Client: The target is translation initiation factor IF-3 from Neorickettsia, and the binder is a 90-residue minibinder.
Target sequence: MKSKEKGFAGRESRRASDDKRIVWRPGTVDNEVRVIDADDKFVGVMKIAAALQLAKERNLDLVEVSSTVVPPICKILDYGKYKYEIKKDTNLKRKKQKSPTIKEIQLRQCIGAGDLNTKLKKIREFLLDEDRVKVVVRLRGREMINKNLALNLLNKVITEIGSEIAKLEKEVVQNNNNFFIVLAPNAK
Starting binder: SNEEEREYNERIAEKILRIIVKLYDKIRILEYRIDQLEKIIEELEEEEENEELDEELEEYLEMLEADEEALEIAKEELDRAEIIFLELLA

In silico complex, binder last:
């Protein structure tokens, strides 16, 4: 009889966090198990009920180690401590970036000085908030003739922001009509 | 003598049993790592791609591949150890 709680293949073979403690339930067949103590010492072969009693007397848990061997191998240990040690040894963490953190600021090639200062203030605000900033110059039509104006503008932004607040994460990149850089917040 | 052979086999079986327990612990650690890596990879794949996320994703995929290979090797070692253990107790 195939149980729904035992999903096929990809779930069971990969779930080390499944509870492996042995508990006595109505209908449990009191088969023999090979018992190992917390010091990895073989205790003996005994019925499950006796193994559970032994674990209880020591204020420990009875945990399945291998079910392939007959009788199965079980270990008496503190299961809470055991799970904690597995998690501590494995401490994998993503940096918790839930969505793109790159803020985009567009500049016109012929931006005026006042408007540029407004954009620079916004770029600084994003960087101080620990966001990355993509600064884009989009060229239209005949503006492509003077690519150097876009490059000079992006270099001016790099200079005006300064290395104290940001580092240049990507050099100037051209993608068709778009020229852009990526600024990252400066790590301390 | 049968008593001497029995004592020898029991000493060897006890050593094999310790190996089985260590392999099982290694397998549990690898399975937990793989579960955590799969969750991180799923989060990354749900986000829009960019060059920084592609580099981060590739790093986790390489770790996942290495851990899956190590898990397969450990399971094969466990199977062999269990066979030897049962033969010593036969």
């Amino acid at each position: 009889m195939k149980s729904k709680e035992k999903g096929f293949a990809g779930r069971e073979s990969r779930r080390a966090s499944d509870d492996k403690r042995i508990v006595w339930r109505p209908g449990t067949v009191d088969n023999e198990v090979r018992v190992i103590d917390a010091d990895d010492k073989f205790v003996g072969v005994m019925k499950i009920a006796a193994a559970l009693q032994l674990a209880k007397e020591r204020n420990l848990d009875l945990v399945e180690v291998s079910s392939t061997v007959v009788p199965p191998i079980c270990k008496i240990l503190d299961y809470g401590k055991y799970k904690y040690e597995i998690k501590k040894d494995t401490n994998l963490k993503r940096k918790k970036q839930k969505s793109p953190t790159i803020k985009e600021i567009q500049l016109r090639q012929c931006i005026g000085a006042g408007d540029l200062n407004t954009k620079l203030k916004k770029i600084r605000e994003f960087l101080l908030d620990e966001d990355r900033v993509k600064v884009v110059v989009r060229l239209r039509g005949r503006e492509m003739i003077n690519k150097n104006l876009a490059l000079n503008l992006l270099n001016k932004v790099i200079t005006e922001i300064g290395s104290e607040i940001a580092k240049l994460e990507k050099e100037v990149v051209q993608n068709n009509n778009n020229f852009f850089i990526v600024l990252a917040p400066n790590a301390k | 003598s049968n008593e001497e052979e029995r004592e020898y086999n029991e000493r060897i079986a006890e050593k094999i049993l310790r190996i089985i327990v260590k392999l099982y612990d290694k397998i549990r650690i690898l399975e937990y790592r793989i579960d955590q890596l799969e969750k991180i990879i799923e989060e990354l794949e749900e986000e829009e791609e960019n060059e920084e996320l592609d580099e981060e994703l590739e790093e986790y995929l390489e770790m996942l591949e290495a851990d899956e290979e190590a898990l397969e090797i450990a399971k094969e070692e466990l199977d062999r150890a269990e066979i030897i253990f049962l033969e010593l107790l036969a």
The structures, contacts and binding effects we discuss are all computed; plausible as they may be, none has been measured. Take the starting binder as the parent. What does E38->L in helix 1 do?

Consultant: This design ranks level with the parent, which stays in place. The parent has no confidently predicted pose, so there is no reliable contact for binder E38 to compare against. In the new model, L38 only grazes target R15. The swap trades a negative charge for a greasy side chain, and so faint a touch gives no reason to expect a change.

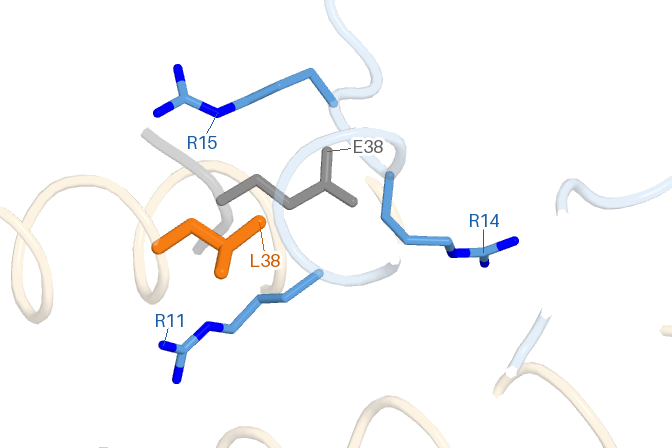
Binder E38->L, with the old side chain in gray, the new one in orange and target residues R11, R14 and R15 in blue. Dashes in these pictures mark polar contacts in a single prediction; the text follows the consensus of the predictions, so the two can differ.

Client: Next is L17->R, also in helix 1. Does a long, charged side chain suit that position?

Consultant: It ranks lower, so the parent is kept. Neither model places residue 17 with confidence, and the contacts can't explain the drop. A likely reason is that arginine brings a charge and extra bulk to a spot where leucine could bury itself against nonpolar neighbours.

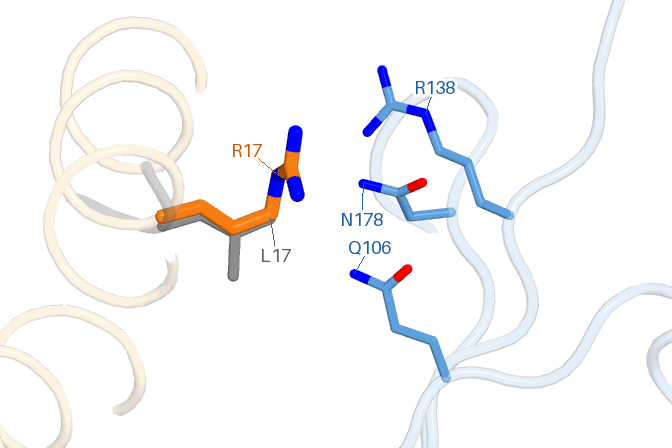
Binder L17->R, with the old binder laid onto the new pose and target residues R138, Q106 and N178 shown.

Client: What about trimming helix 1 with L37->A?

Consultant: Computed binding is essentially unchanged, and the parent stays. Alanine keeps the position nonpolar but gives up most of leucine's bulk. With no confident pose on either side, we can't say what contact, if any, is lost. At most, the result suggests that this parent doesn't depend on leucine's full size here.

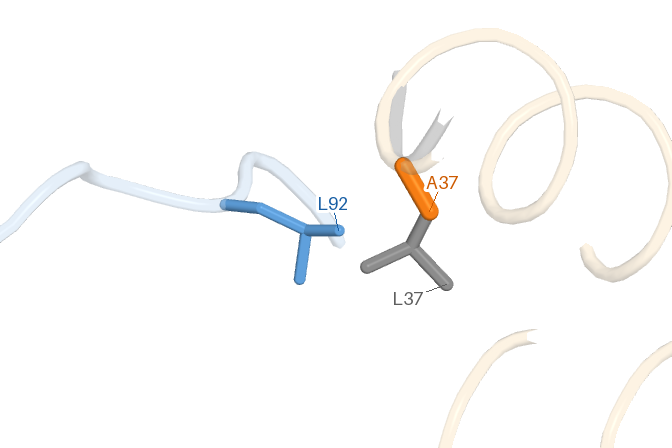
Binder L37->A, with the old binder laid onto the new pose and target residue L92 shown.

Client: And I40->D, further along the same helix?

Consultant: The design ranks lower, and we return to the parent. Isoleucine is greasy and branched; aspartate is smaller and negatively charged. Neither has a dependable contact in the models, so the explanation is tentative: the swap probably costs nonpolar packing that the new charge doesn't repay.

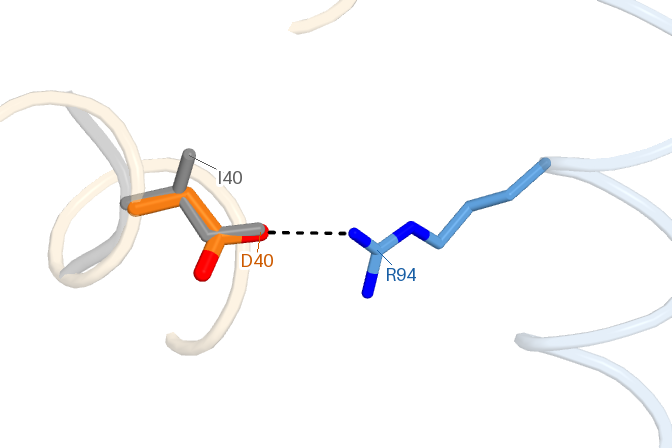
Binder I40->D, with the old binder laid onto the new pose and target residue R94 shown.

Client: Now helix 2, near the binder's C-terminus: L89->Y.

Consultant: That one is a tie, so the parent is unchanged. Tyrosine adds an aromatic ring and a hydroxyl, but the model doesn't settle either side chain against the target. The extra size and polarity have no visible partner, which may be why they make no difference.

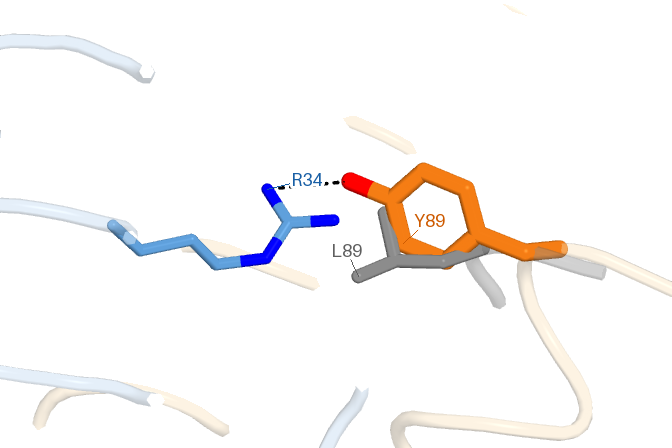
Binder L89->Y, with target residue R34 shown.

Client: E52->I, at the start of helix 2, swaps a charge for a greasy side chain. How does it fare?

Consultant: It is expected to leave affinity about where it was, and it isn't carried forward. No confident target contact appears for E52 or for I52. A side chain with no partner on the target has little direct means of altering the interface, though without a firm pose that remains a guess.

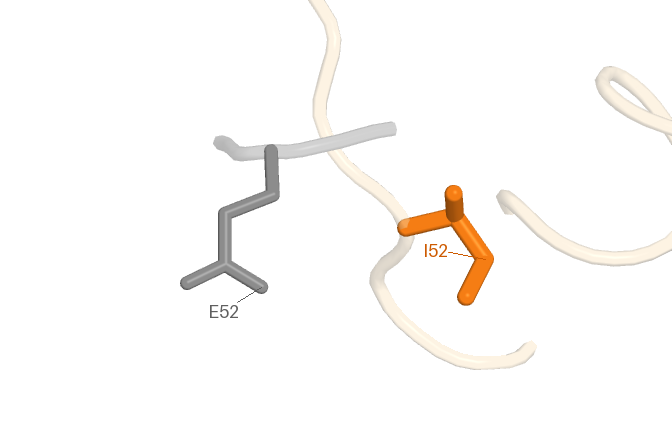
Binder E52->I, with the old binder laid onto the new pose and no target residue close enough to draw.

Client: Back to helix 1, with Y32->R.

Consultant: This swap is expected to reduce affinity, and the parent remains. It removes an aromatic ring and adds a positive charge. The contacts are too uncertain to show what Y32 was doing, but losing a broad, mostly nonpolar surface is a reasonable suspect.

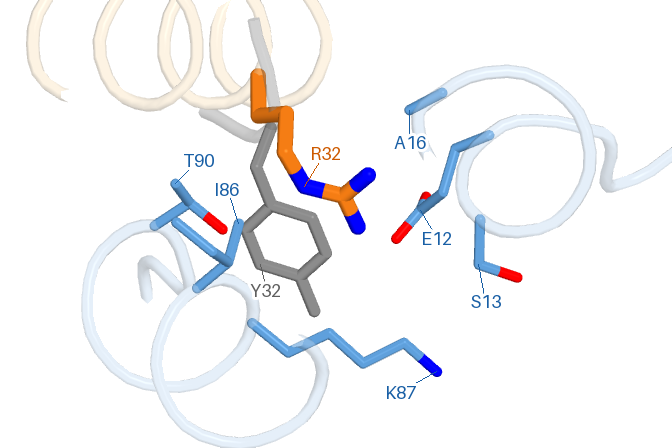
Binder Y32->R, with target residues E12, S13, A16, I86, K87 and T90 shown.

Client: Here are two swaps in helix 1 at once: E14->Q/Q36->Y.

Consultant: Together they rank lower, so neither is kept. E14->Q removes a negative charge, while Q36->Y puts an aromatic ring in place of a polar side chain. Neither position has a trustworthy contact before or after. The contacts don't explain the loss, and the pair can't tell us which swap is responsible.

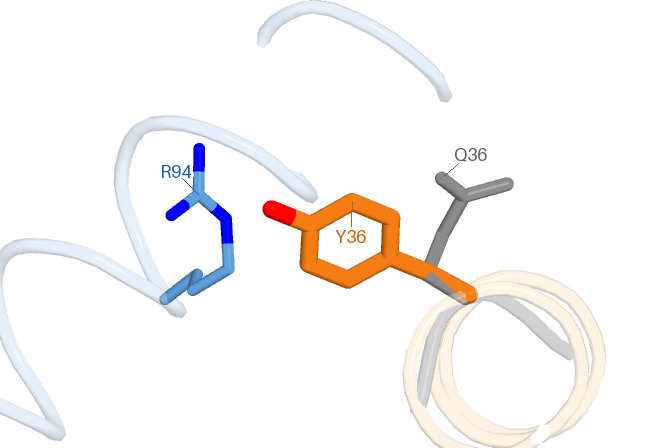
Binder Q36->Y from the paired design, with the old binder laid onto the new pose and target residue R94 shown.

Client: Does K26->R in helix 1 change anything?

Consultant: It ranks about even with the parent, which stays. Both side chains are long and positively charged, and neither shows a confident contact with the target. Such a conservative exchange would plausibly have little effect.

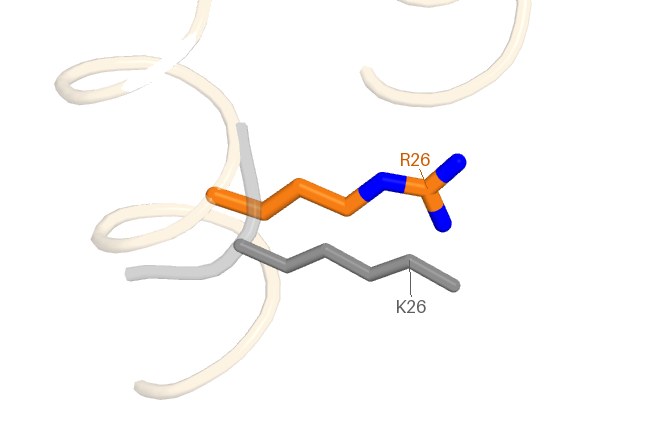
Binder K26->R, with no target residue close enough to draw.

Client: Then L78->F, in the middle of helix 2.

Consultant: It ranks far higher, and it becomes the new parent. The model now has a contact to read: F78 lies against target F8, V65 and S66, where L78 had no confident placement. The probable benefit is a larger, aromatic surface to set against a partly nonpolar patch.

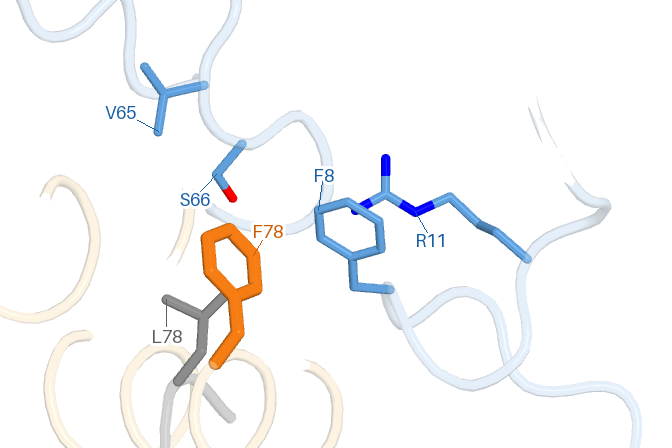
Binder L78->F, with target residues F8, R11, V65 and S66 shown.

Client: With F78 in the parent, what happens if position 17 shrinks, L17->A?

Consultant: Computed binding barely moves, so L17 stays. In the parent, L17 nestles against target I36, F42 and I73; A17 just brushes I36. Meanwhile, binder E14 comes to rest against F42. That new contact may partly offset the lost packing.

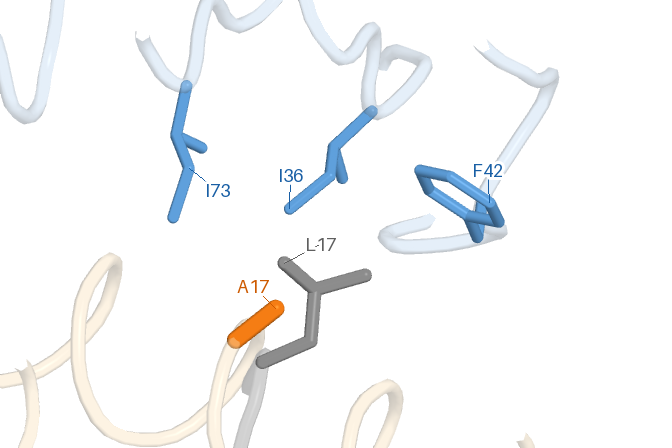
Binder L17->A, with target residues I36, F42 and I73 shown.

Client: Next is the binder's own K75, in helix 2: K75->Q.

Consultant: The modelled interface improves, and Q75 joins F78 in the parent. Binder K75 had been leaning on target F8 and A9, whereas Q75 has no lasting contact. Elsewhere, binder Y24 gains packing against target Y82. One inference is that a positive charge was poorly matched to nonpolar F8 and A9, so giving up that contact costs little.

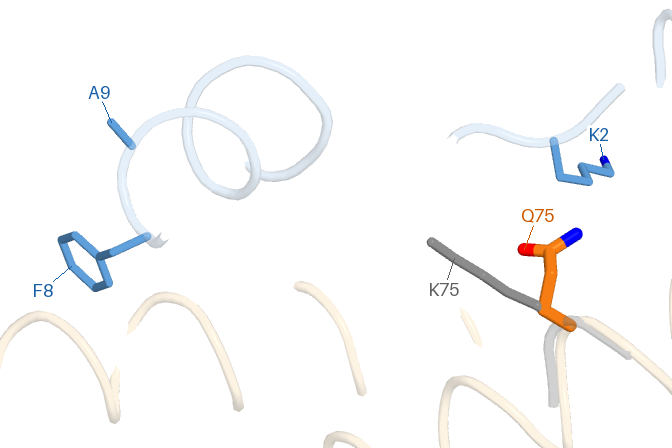
Binder K75->Q, with target residues K2, F8 and A9 shown.

Client: Now a pair across both helices: Y24->W/L86->R.

Consultant: This design ranks higher again, and both swaps are carried forward. In helix 1, Y24 touched target V65 and Y82; W24 also reaches V63, and its side chain hydrogen-bonds to the backbone of E64. In helix 2, residue 86 rests on V69 as either leucine or arginine. The pose shifts too, with binder R28 meeting Y82 and binder E82 hydrogen-bonding to T68. Tryptophan's larger aromatic surface is a plausible contributor, but the two swaps were never separated.

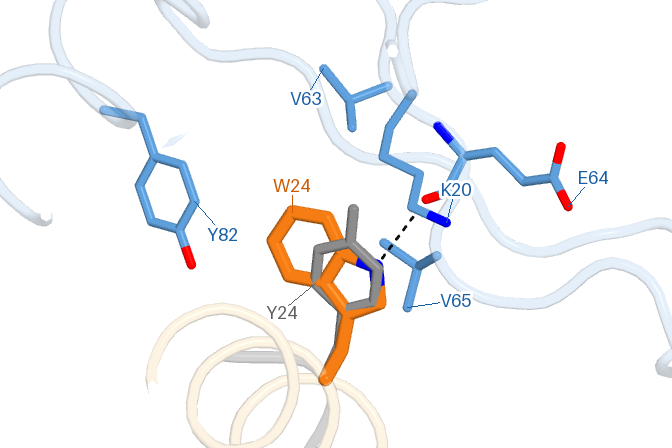
Binder Y24->W from the paired design, with target residues K20, V63, E64, V65 and Y82 shown.

Client: Another pair, D25->E in helix 1 and L89->D in helix 2: D25->E/L89->D?

Consultant: The modelled interface deteriorates, and the parent holds. D25 hydrogen-bonds to target Y82 and packs against it; E25 loses that and ends up near target D40, another negative charge. L89 only skimmed target R34, while D89 forms a salt bridge with it. The pose moves as well, and W24 loses its hydrogen bond to the E64 backbone. The losses around D25 and W24 may outweigh the new salt bridge, though the swaps can't be judged separately.

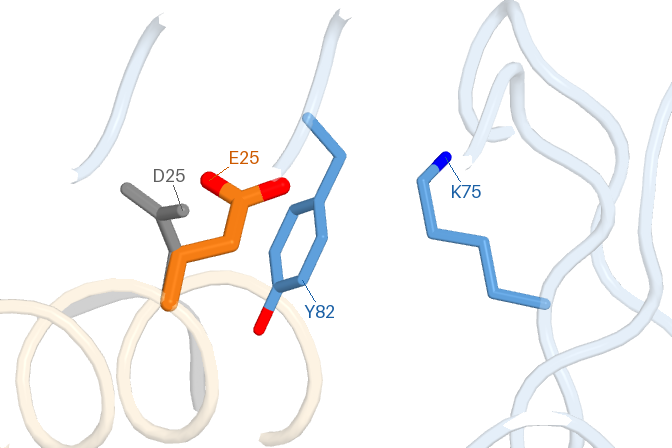
Binder D25->E from the paired design, with target residues K75 and Y82 shown.

Client: What does K15->V do in helix 1?

Consultant: It lands level with the parent and isn't adopted. Neither K15 nor V15 keeps a steady contact with the target. The pose does shift, and binder E43 loses its salt bridge with target R94, yet the ranking holds. The contacts don't show what makes up for that loss.

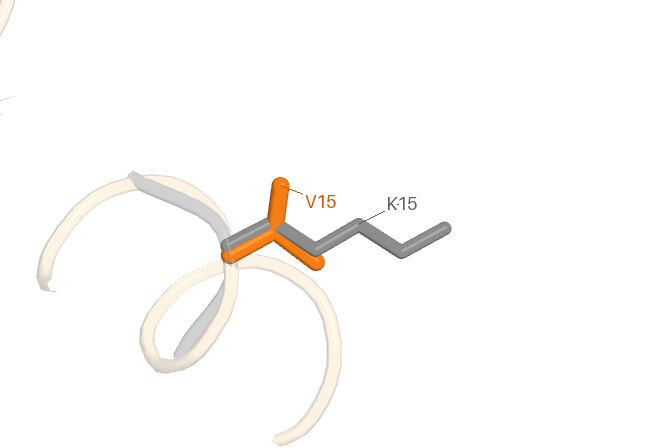
Binder K15->V, with the old binder laid onto the new pose and no target residue close enough to draw.

Client: Y60->F in helix 2 removes just a hydroxyl. Does that matter?

Consultant: Predicted affinity is about the same, so Y60 remains. Its side chain hydrogen-bonds to the backbone of target K93 and R94 and also packs on R94. F60 keeps the packing but can't make the hydrogen bonds. The retained aromatic contact may be enough to hold the ranking, although the pose also shifts.

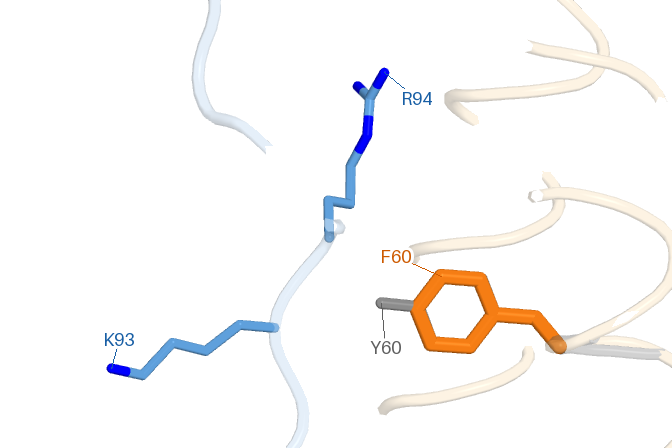
Binder Y60->F, with the old binder laid onto the new pose and target residues K93 and R94 shown.

Client: And Y60->N, which removes the ring as well?

Consultant: Again there is no real change, and the parent stands. N60 has no steady contact with the target, so both the hydrogen bonds and the packing on R94 are gone. In the shifted pose, binder Q36 and M63 now press against target L92. Those new contacts could compensate, which would make residue 60 replaceable rather than essential.

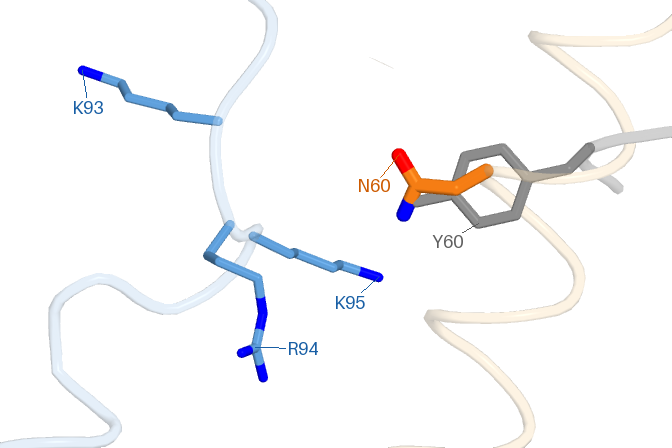
Binder Y60->N, with target residues K93, R94 and K95 shown.

Client: Which design ends up best, and what does this target want from a binder?

Consultant: The best is the parent that came out of Y24->W/L86->R, which also carries L78->F and K75->Q. It ranks far above the starting binder, and its predicted interface is confident.
Best binder: SNEEEREYNERIAEKILRIIVKLWDKIRILEYRIDQLEKIIEELEEEEENEELDEELEEYLEMLEADEEALEIAQEEFDRAEIIFRELLA

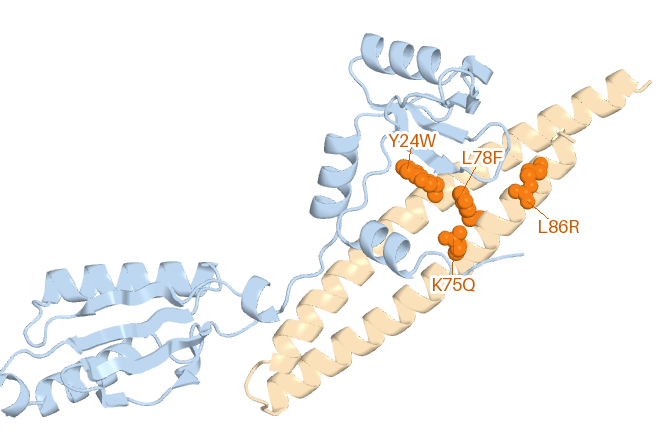
The whole modelled complex, with the target in pale blue, the binder in pale orange and the side chains at 24, 75, 78 and 86 as orange spheres.

The predictions favor greasy and aromatic side chains along the face of helix 1. L17 and I20 sit against the target's nonpolar strand residues, W24 covers V63, V65 and Y82, and I29, Y32, L37 and I40 continue towards I86 and L92. From helix 2, F85 meets R34, V69 and I73, while F78 supplies the aromatic ring that came with the largest gain.

Around that core, they favor acidic side chains facing the target's basic stretch: binder E43 and E47 pair with R94, and E59 with K95. Polar groups also help to define the fit, with D25 bonding to Y82 and E82 to S66 and T68.

What should be avoided is charge in place of the greasy or aromatic side chains on helix 1: L17->R, I40->D and Y32->R all rank lower, though they were tried before there was a confident pose. Size is more forgiving, since alanine at 17 or 37 ranks level. Position 60 tolerates tyrosine, phenylalanine or asparagine, and position 75 does better with glutamine than lysine. Keeping D25 looks prudent, but its replacement was tested only alongside L89->D. Likewise, W24 and R86 arrived together, so their separate contributions remain open.